# Antibody substitutions at the surface of a RelE/StbE toxin

The target was a bacterial type II toxin-antitoxin system mRNA interferase toxin of the RelE/StbE family.

Target sequence: MKLKINPQVYDDLVDIKASIAEDSPEQAVKVVAKILSDMERLVDFPESGNKLSNKIRFEVKYRYIITYSYASVYYVEDDSVIVTTVLHLARDFSAIKFED

Starting antibody Fv, numbered sequentially along each chain: VH: QVQLQQSDAELVKPGASVKISCKASGYDFAKYKMHWVKQKPEQGLEWIGYIRPSKGQIKYNEKFKGKATLTADKSSSTAYMQLNSLTSEDSAVYFCKMPQSLYWGQGTTLTVSS VL: DIVMTQSQKFMSTSLGNRVSVTCKASQNVLLFLAWFQQKPGQSPKTLIYSVSSRKSGVPDRFTGSGSGTDFTLTINNVQSEDLAEYFCQQSFNVPETFGGGTKLEIK

All structures were computer models, and the effects on binding were predicted from them rather than measured.

## Aromatic side chains around target Y10 and K17

Round 1 combined heavy-chain Q100W with light-chain F32L. The glutamine had rested against target Y10, and the phenylalanine against target Y10, L13, V14 and V32. Predicted affinity fell sharply. The tryptophan kept Y10 and added packing and a backbone hydrogen bond at target P7, but the leucine reached only Y10. Lost hydrophobic coverage may have outweighed the additions.

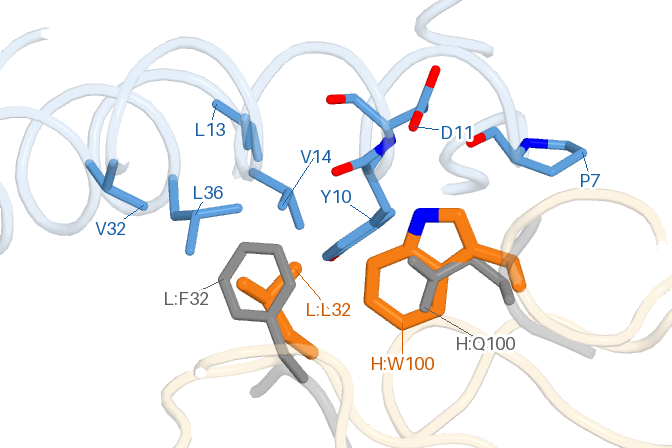
Light-chain F32L and heavy-chain Q100W near target P7, Y10 and V14, with old side chains gray, new ones orange and target residues blue. The close-ups each come from a single predicted structure, whose polar contacts are dashed; the discussion ignores those that don't recur across predictions.

Round 2 tried light-chain Y49I and F92N on the starting design. The framework tyrosine had grazed target Y10, while the phenylalanine lay against target K17 and V29. Computed binding went down steeply. No reliable bound arrangement emerged, so contacts could not explain the loss.

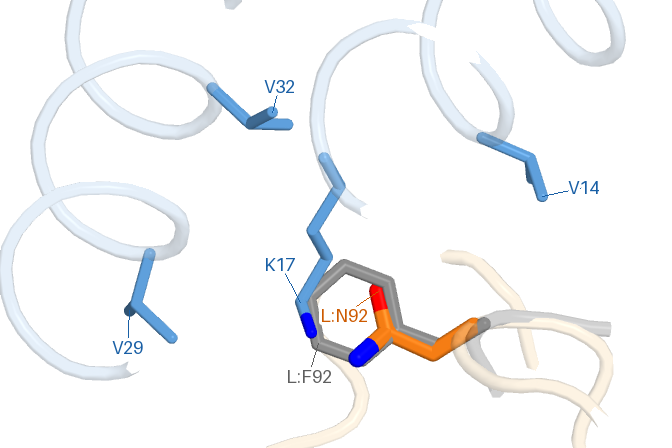
Light-chain F92N near target K17 and V29.

Round 3 made light-chain F32L alone, replacing the ring that spanned target Y10, L13, V14 and V32. This was predicted to impair binding. Leucine again touched only Y10, suggesting it was too small to cover the patch.

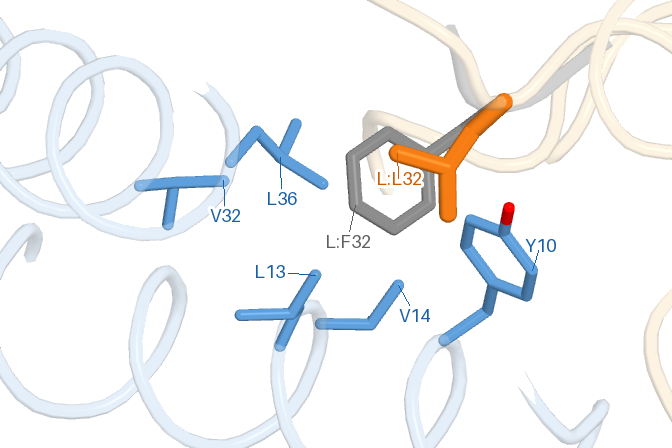
Light-chain F32L beside target Y10, L13, V14 and V32.

## Contacts along the target helices

Round 4 paired heavy-chain Y32H, whose tyrosine had leaned on target Q8, with light-chain L31K, whose leucine had touched target L36. Predicted affinity rose, and both substitutions entered the working design. The histidine added a hydrogen bond to Q8, and the lysine traded the L36 contact for a salt bridge with target E40. Either polar pairing could have supplied the gain.

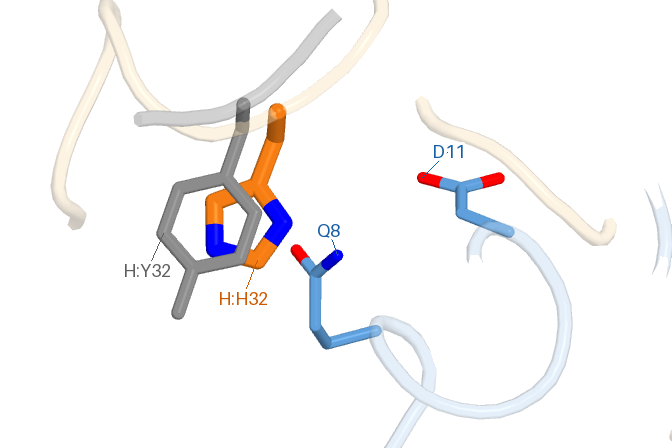
Heavy-chain Y32H near target Q8 and D11.

In round 5, light-chain Y49H replaced a tyrosine that now rested on target Y10. Computed binding held about level, and the tyrosine stayed. Histidine made no lasting contact, so that packing probably contributed little at this stage.

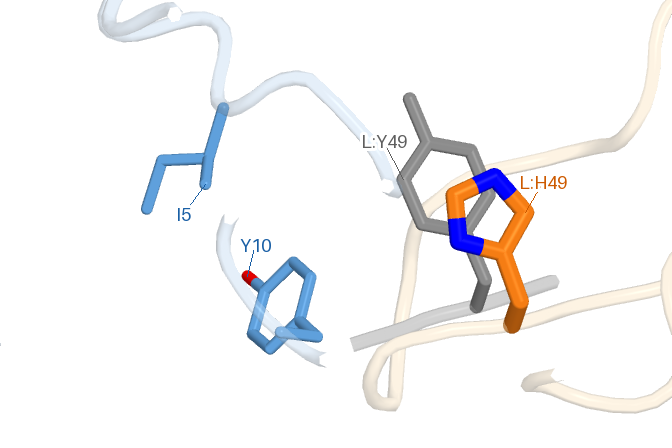
Light-chain Y49H near target I5 and Y10.

Round 6 introduced light-chain L30I where leucine had covered target V32, A33 and L36. Predicted affinity was essentially unchanged, and leucine was retained. Isoleucine lost L36, while heavy-chain K33 and R52 gained salt bridges to target D11. These changes may have been minor or offsetting.

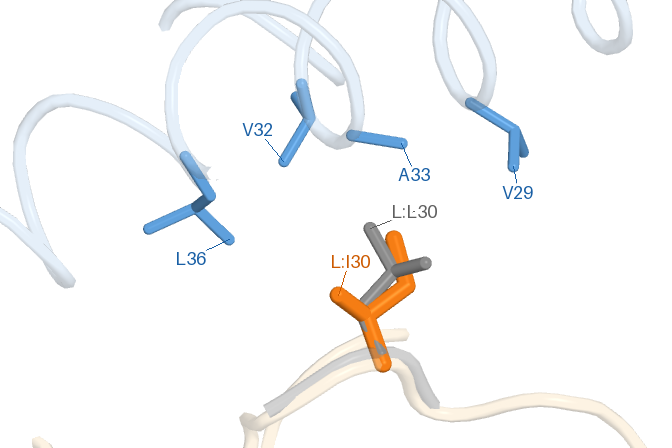
Light-chain L30I beside target V32, A33 and L36.

Round 7 tested light-chain S91Q at a serine that only brushed target V14. It was expected to leave affinity much the same and was not kept. Glutamine also just skimmed V14, apparently adding little. The same two salt bridges to target D11 appeared, again without a net benefit.

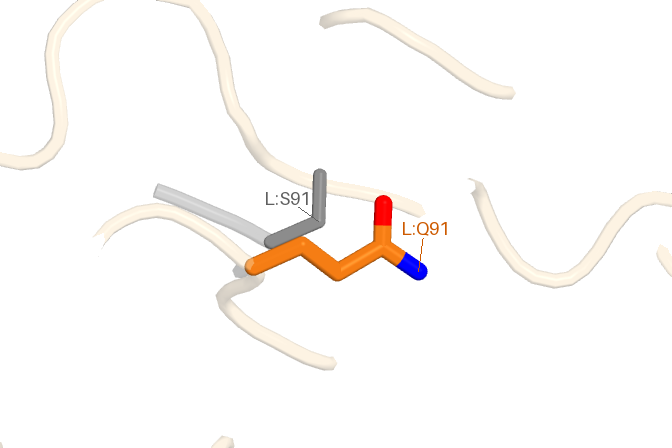
Light-chain S91Q, with no target residue near enough to draw.

Round 8 combined light-chain L30N and F92H. The leucine had met target V32, A33 and L36, and the phenylalanine target K17 and V29. The pair was predicted to impair binding severely. The antibody could not be placed with confidence. Making two hydrophobic contacts more polar at once was a plausible cause, though neither was isolated.

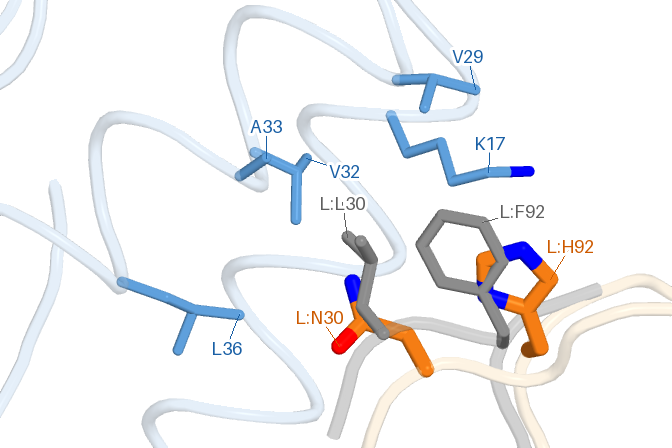
Light-chain L30N and F92H near target K17, V29, V32 and L36.

## Light-chain CDR-L2 beside target Y10

In round 9, light-chain S50G removed a side chain that had both touched and hydrogen-bonded to target Y10. Computed binding went up, and glycine joined the working design. It hardly reached Y10, but light-chain Y49 gained a hydrogen bond to the target I5 backbone, and the light-chain F92 backbone gained one to target K17. The extra room or flexibility may have let the surfaces settle together.

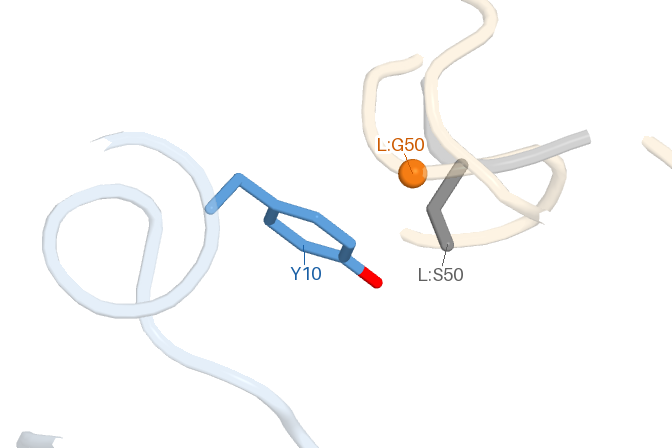
Light-chain S50G beside target Y10.

Round 10 made light-chain L30F and G50V, replacing the leucine on target V32, A33 and L36 and the glycine at the edge of target Y10. Predicted affinity fell. The phenylalanine contacted target V29 and A33. The valine pressed on Y10, while light-chain Y49 lost both Y10 and its bond to target I5. Crowding at position 50 would fit round 9, although L30F could also have been responsible.

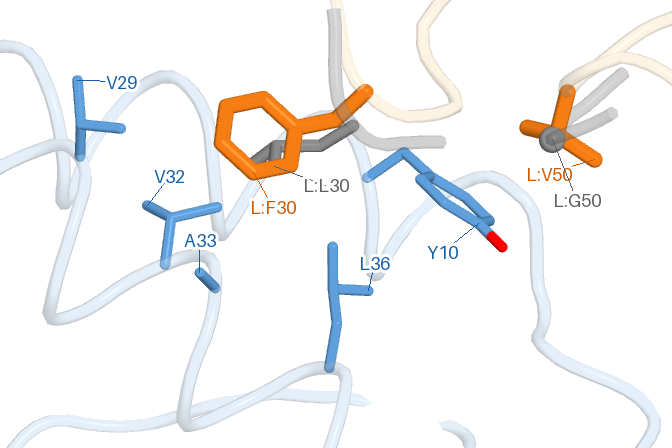
Light-chain L30F and G50V near target Y10, V29 and A33.

## Light-chain CDR-L1 and the hydrophobic patch

Round 11 coupled heavy-chain L102Y, at a contact with target P7, to light-chain F32L, at the ring covering target Y10, L13, V14 and V32. Computed binding scarcely moved, and neither was adopted. The tyrosine kept P7, and this time the leucine held V14 as well as Y10. Either the tyrosine or the substitutions adopted since round 3 may have cushioned the loss of the ring.

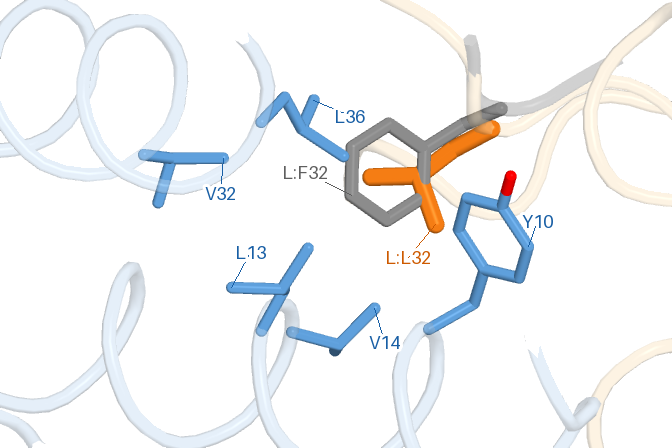
Light-chain F32L near target Y10 and V14.

Round 12 tried light-chain F32Y on that same patch, together with light-chain N93G, whose asparagine had hydrogen-bonded to target K17. The pair was expected to reduce affinity greatly. Glycine lost the bond. Tyrosine kept target L13, V14 and V32 and bonded to the L13 backbone, but left Y10. Either loss could have mattered.

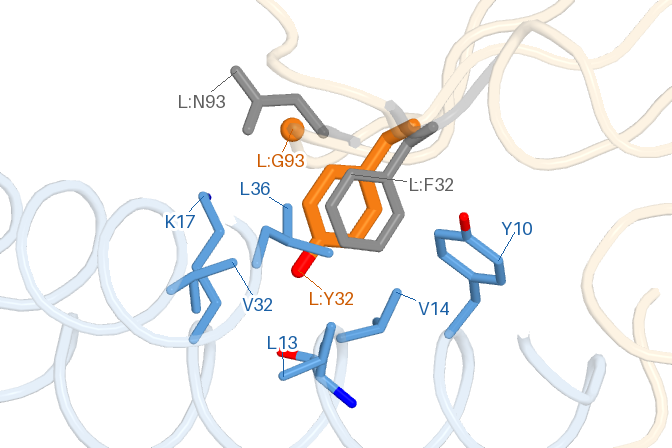
Light-chain F32Y and N93G near target Y10, L13 and K17.

Round 13 isolated light-chain F32Y, adding only a hydroxyl to the ring on target Y10, L13, V14 and V32. Predicted affinity fell far below that of the working design. The tyrosine bonded to the Y10 backbone but lost L13 and V32, and light-chain Y49 lost its bond to target I5. A buried hydroxyl needs a polar partner, and finding one probably pulled the ring out of place.

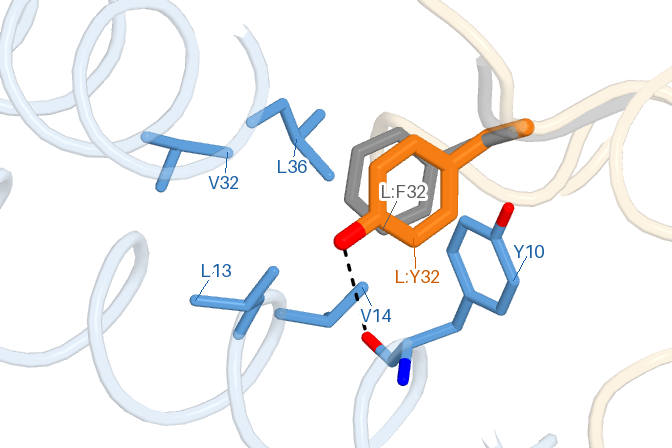
Light-chain F32Y beside target Y10, L13, V14 and V32.

In round 14, light-chain K31Y and F32R replaced the lysine paired with target E40 and the ring on the hydrophobic patch. Computed binding went down dramatically. There was no dependable model of the complex to inspect, but a charged arginine likely suited this nonpolar surface poorly.

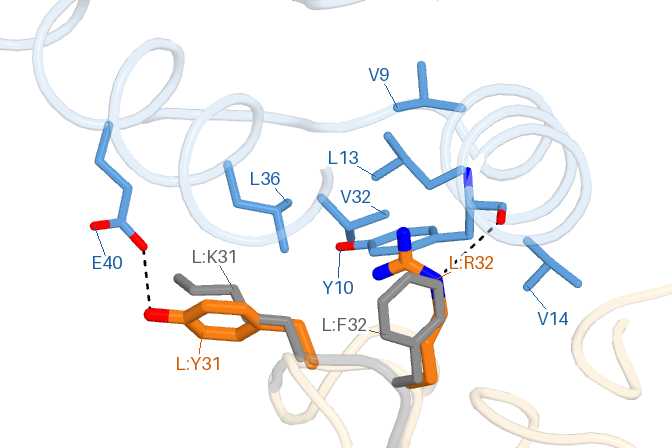
Light-chain K31Y and F32R near target Y10, L36 and E40.

Round 15 changed that E40-paired lysine alone, with light-chain K31V. Predicted affinity stayed about the same, and lysine remained. Valine nestled against target Y10 and L36, while light-chain Y49 lost its bond to target I5. Nonpolar contact apparently could stand in for the salt bridge.

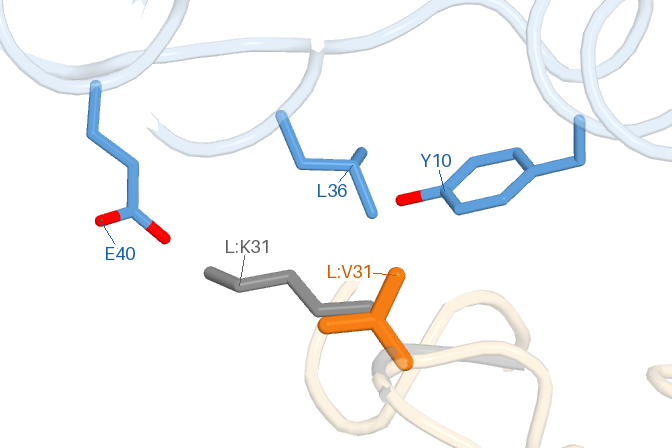
Light-chain K31V near target Y10, L36 and E40.

## The helix from target P7 to V14

Round 16 introduced heavy-chain P99I in CDR-H3, where proline had sat against target D11. It was predicted to improve binding and was carried into the working design. Isoleucine lay against target P7 instead, plausibly a better partner for a hydrocarbon side chain than a charged aspartate. Removing proline may also have relaxed the loop.

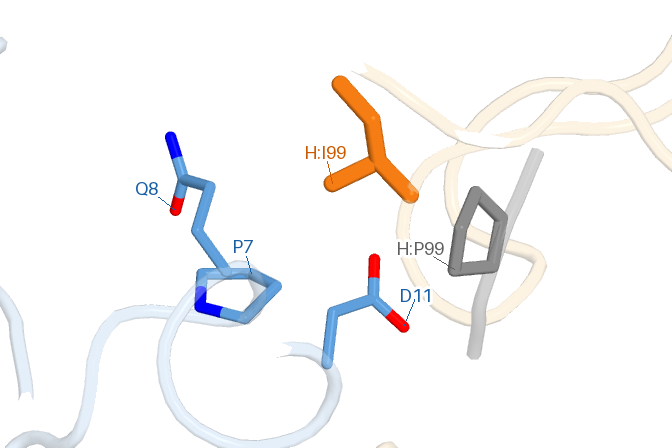
Heavy-chain P99I near target P7, Q8 and D11.

Round 17 combined light-chain F32T, at the ring on target Y10, L13, V14 and V32, with light-chain S91E, at the serine grazing V14. Predicted affinity fell steeply. Threonine only brushed Y10 and V14, glutamate hardly met V14, and heavy-chain Q100 lost a hydrogen bond to target D11. Uncovering the patch was the likely cause, though the added charge was not tested alone.

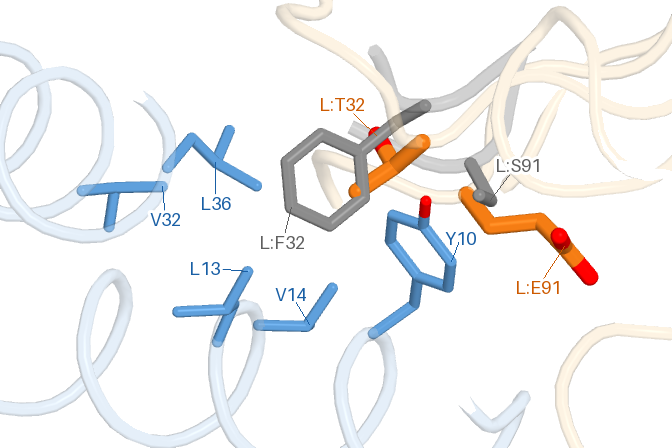
Light-chain F32T and S91E near target Y10, L13 and V14.

## The whole interface

The best design came from round 16 and carried heavy-chain Y32H and P99I with light-chain L31K and S50G. Its predicted affinity was far above that of the start, and its interface was modelled with confidence.

Final sequence: VH: QVQLQQSDAELVKPGASVKISCKASGYDFAKHKMHWVKQKPEQGLEWIGYIRPSKGQIKYNEKFKGKATLTADKSSSTAYMQLNSLTSEDSAVYFCKMIQSLYWGQGTTLTVSS VL: DIVMTQSQKFMSTSLGNRVSVTCKASQNVLKFLAWFQQKPGQSPKTLIYGVSSRKSGVPDRFTGSGSGTDFTLTINNVQSEDLAEYFCQQSFNVPETFGGGTKLEIK

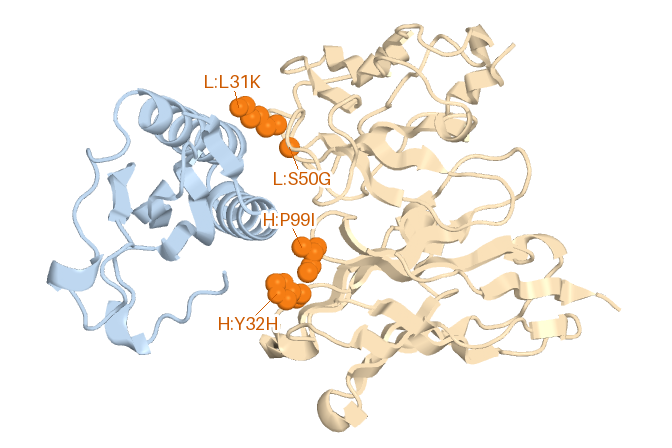
The final complex, with the target pale blue, the antibody pale orange and side chains that differ from the start as orange spheres.

The predictions favored a hydrophobic center, with phenylalanine at light-chain 32 covering target Y10, L13, V14 and V32. Beside it, light-chain L30 covered target V32, A33 and L36, and light-chain F92 met target K17 and V29. Isoleucine was tolerated at light-chain 30, while the case for F92 rested only on paired substitutions. Glycine was preferred at light-chain 50, next to the Y49 that bonded to target I5. Isoleucine was preferred at heavy-chain 99, joining heavy-chain Q100 and L102 around target P7.

Polar partners surrounded this center. Heavy-chain K33 and R52 paired with target D15, heavy-chain Q100 with target D11, and light-chain N93 with target K17, while heavy-chain H32 rested on target Q8. Light-chain 31 accepted either lysine for target E40 or valine for nearby nonpolar contact.

The predictions argued against shrinking light-chain F32 or giving it a hydroxyl. Less directly, they disfavored charge there, polar residues at light-chain 30 and 92, and bulk at light-chain 50. A new hydrogen bond did not appear to repay lost coverage of the hydrophobic patch.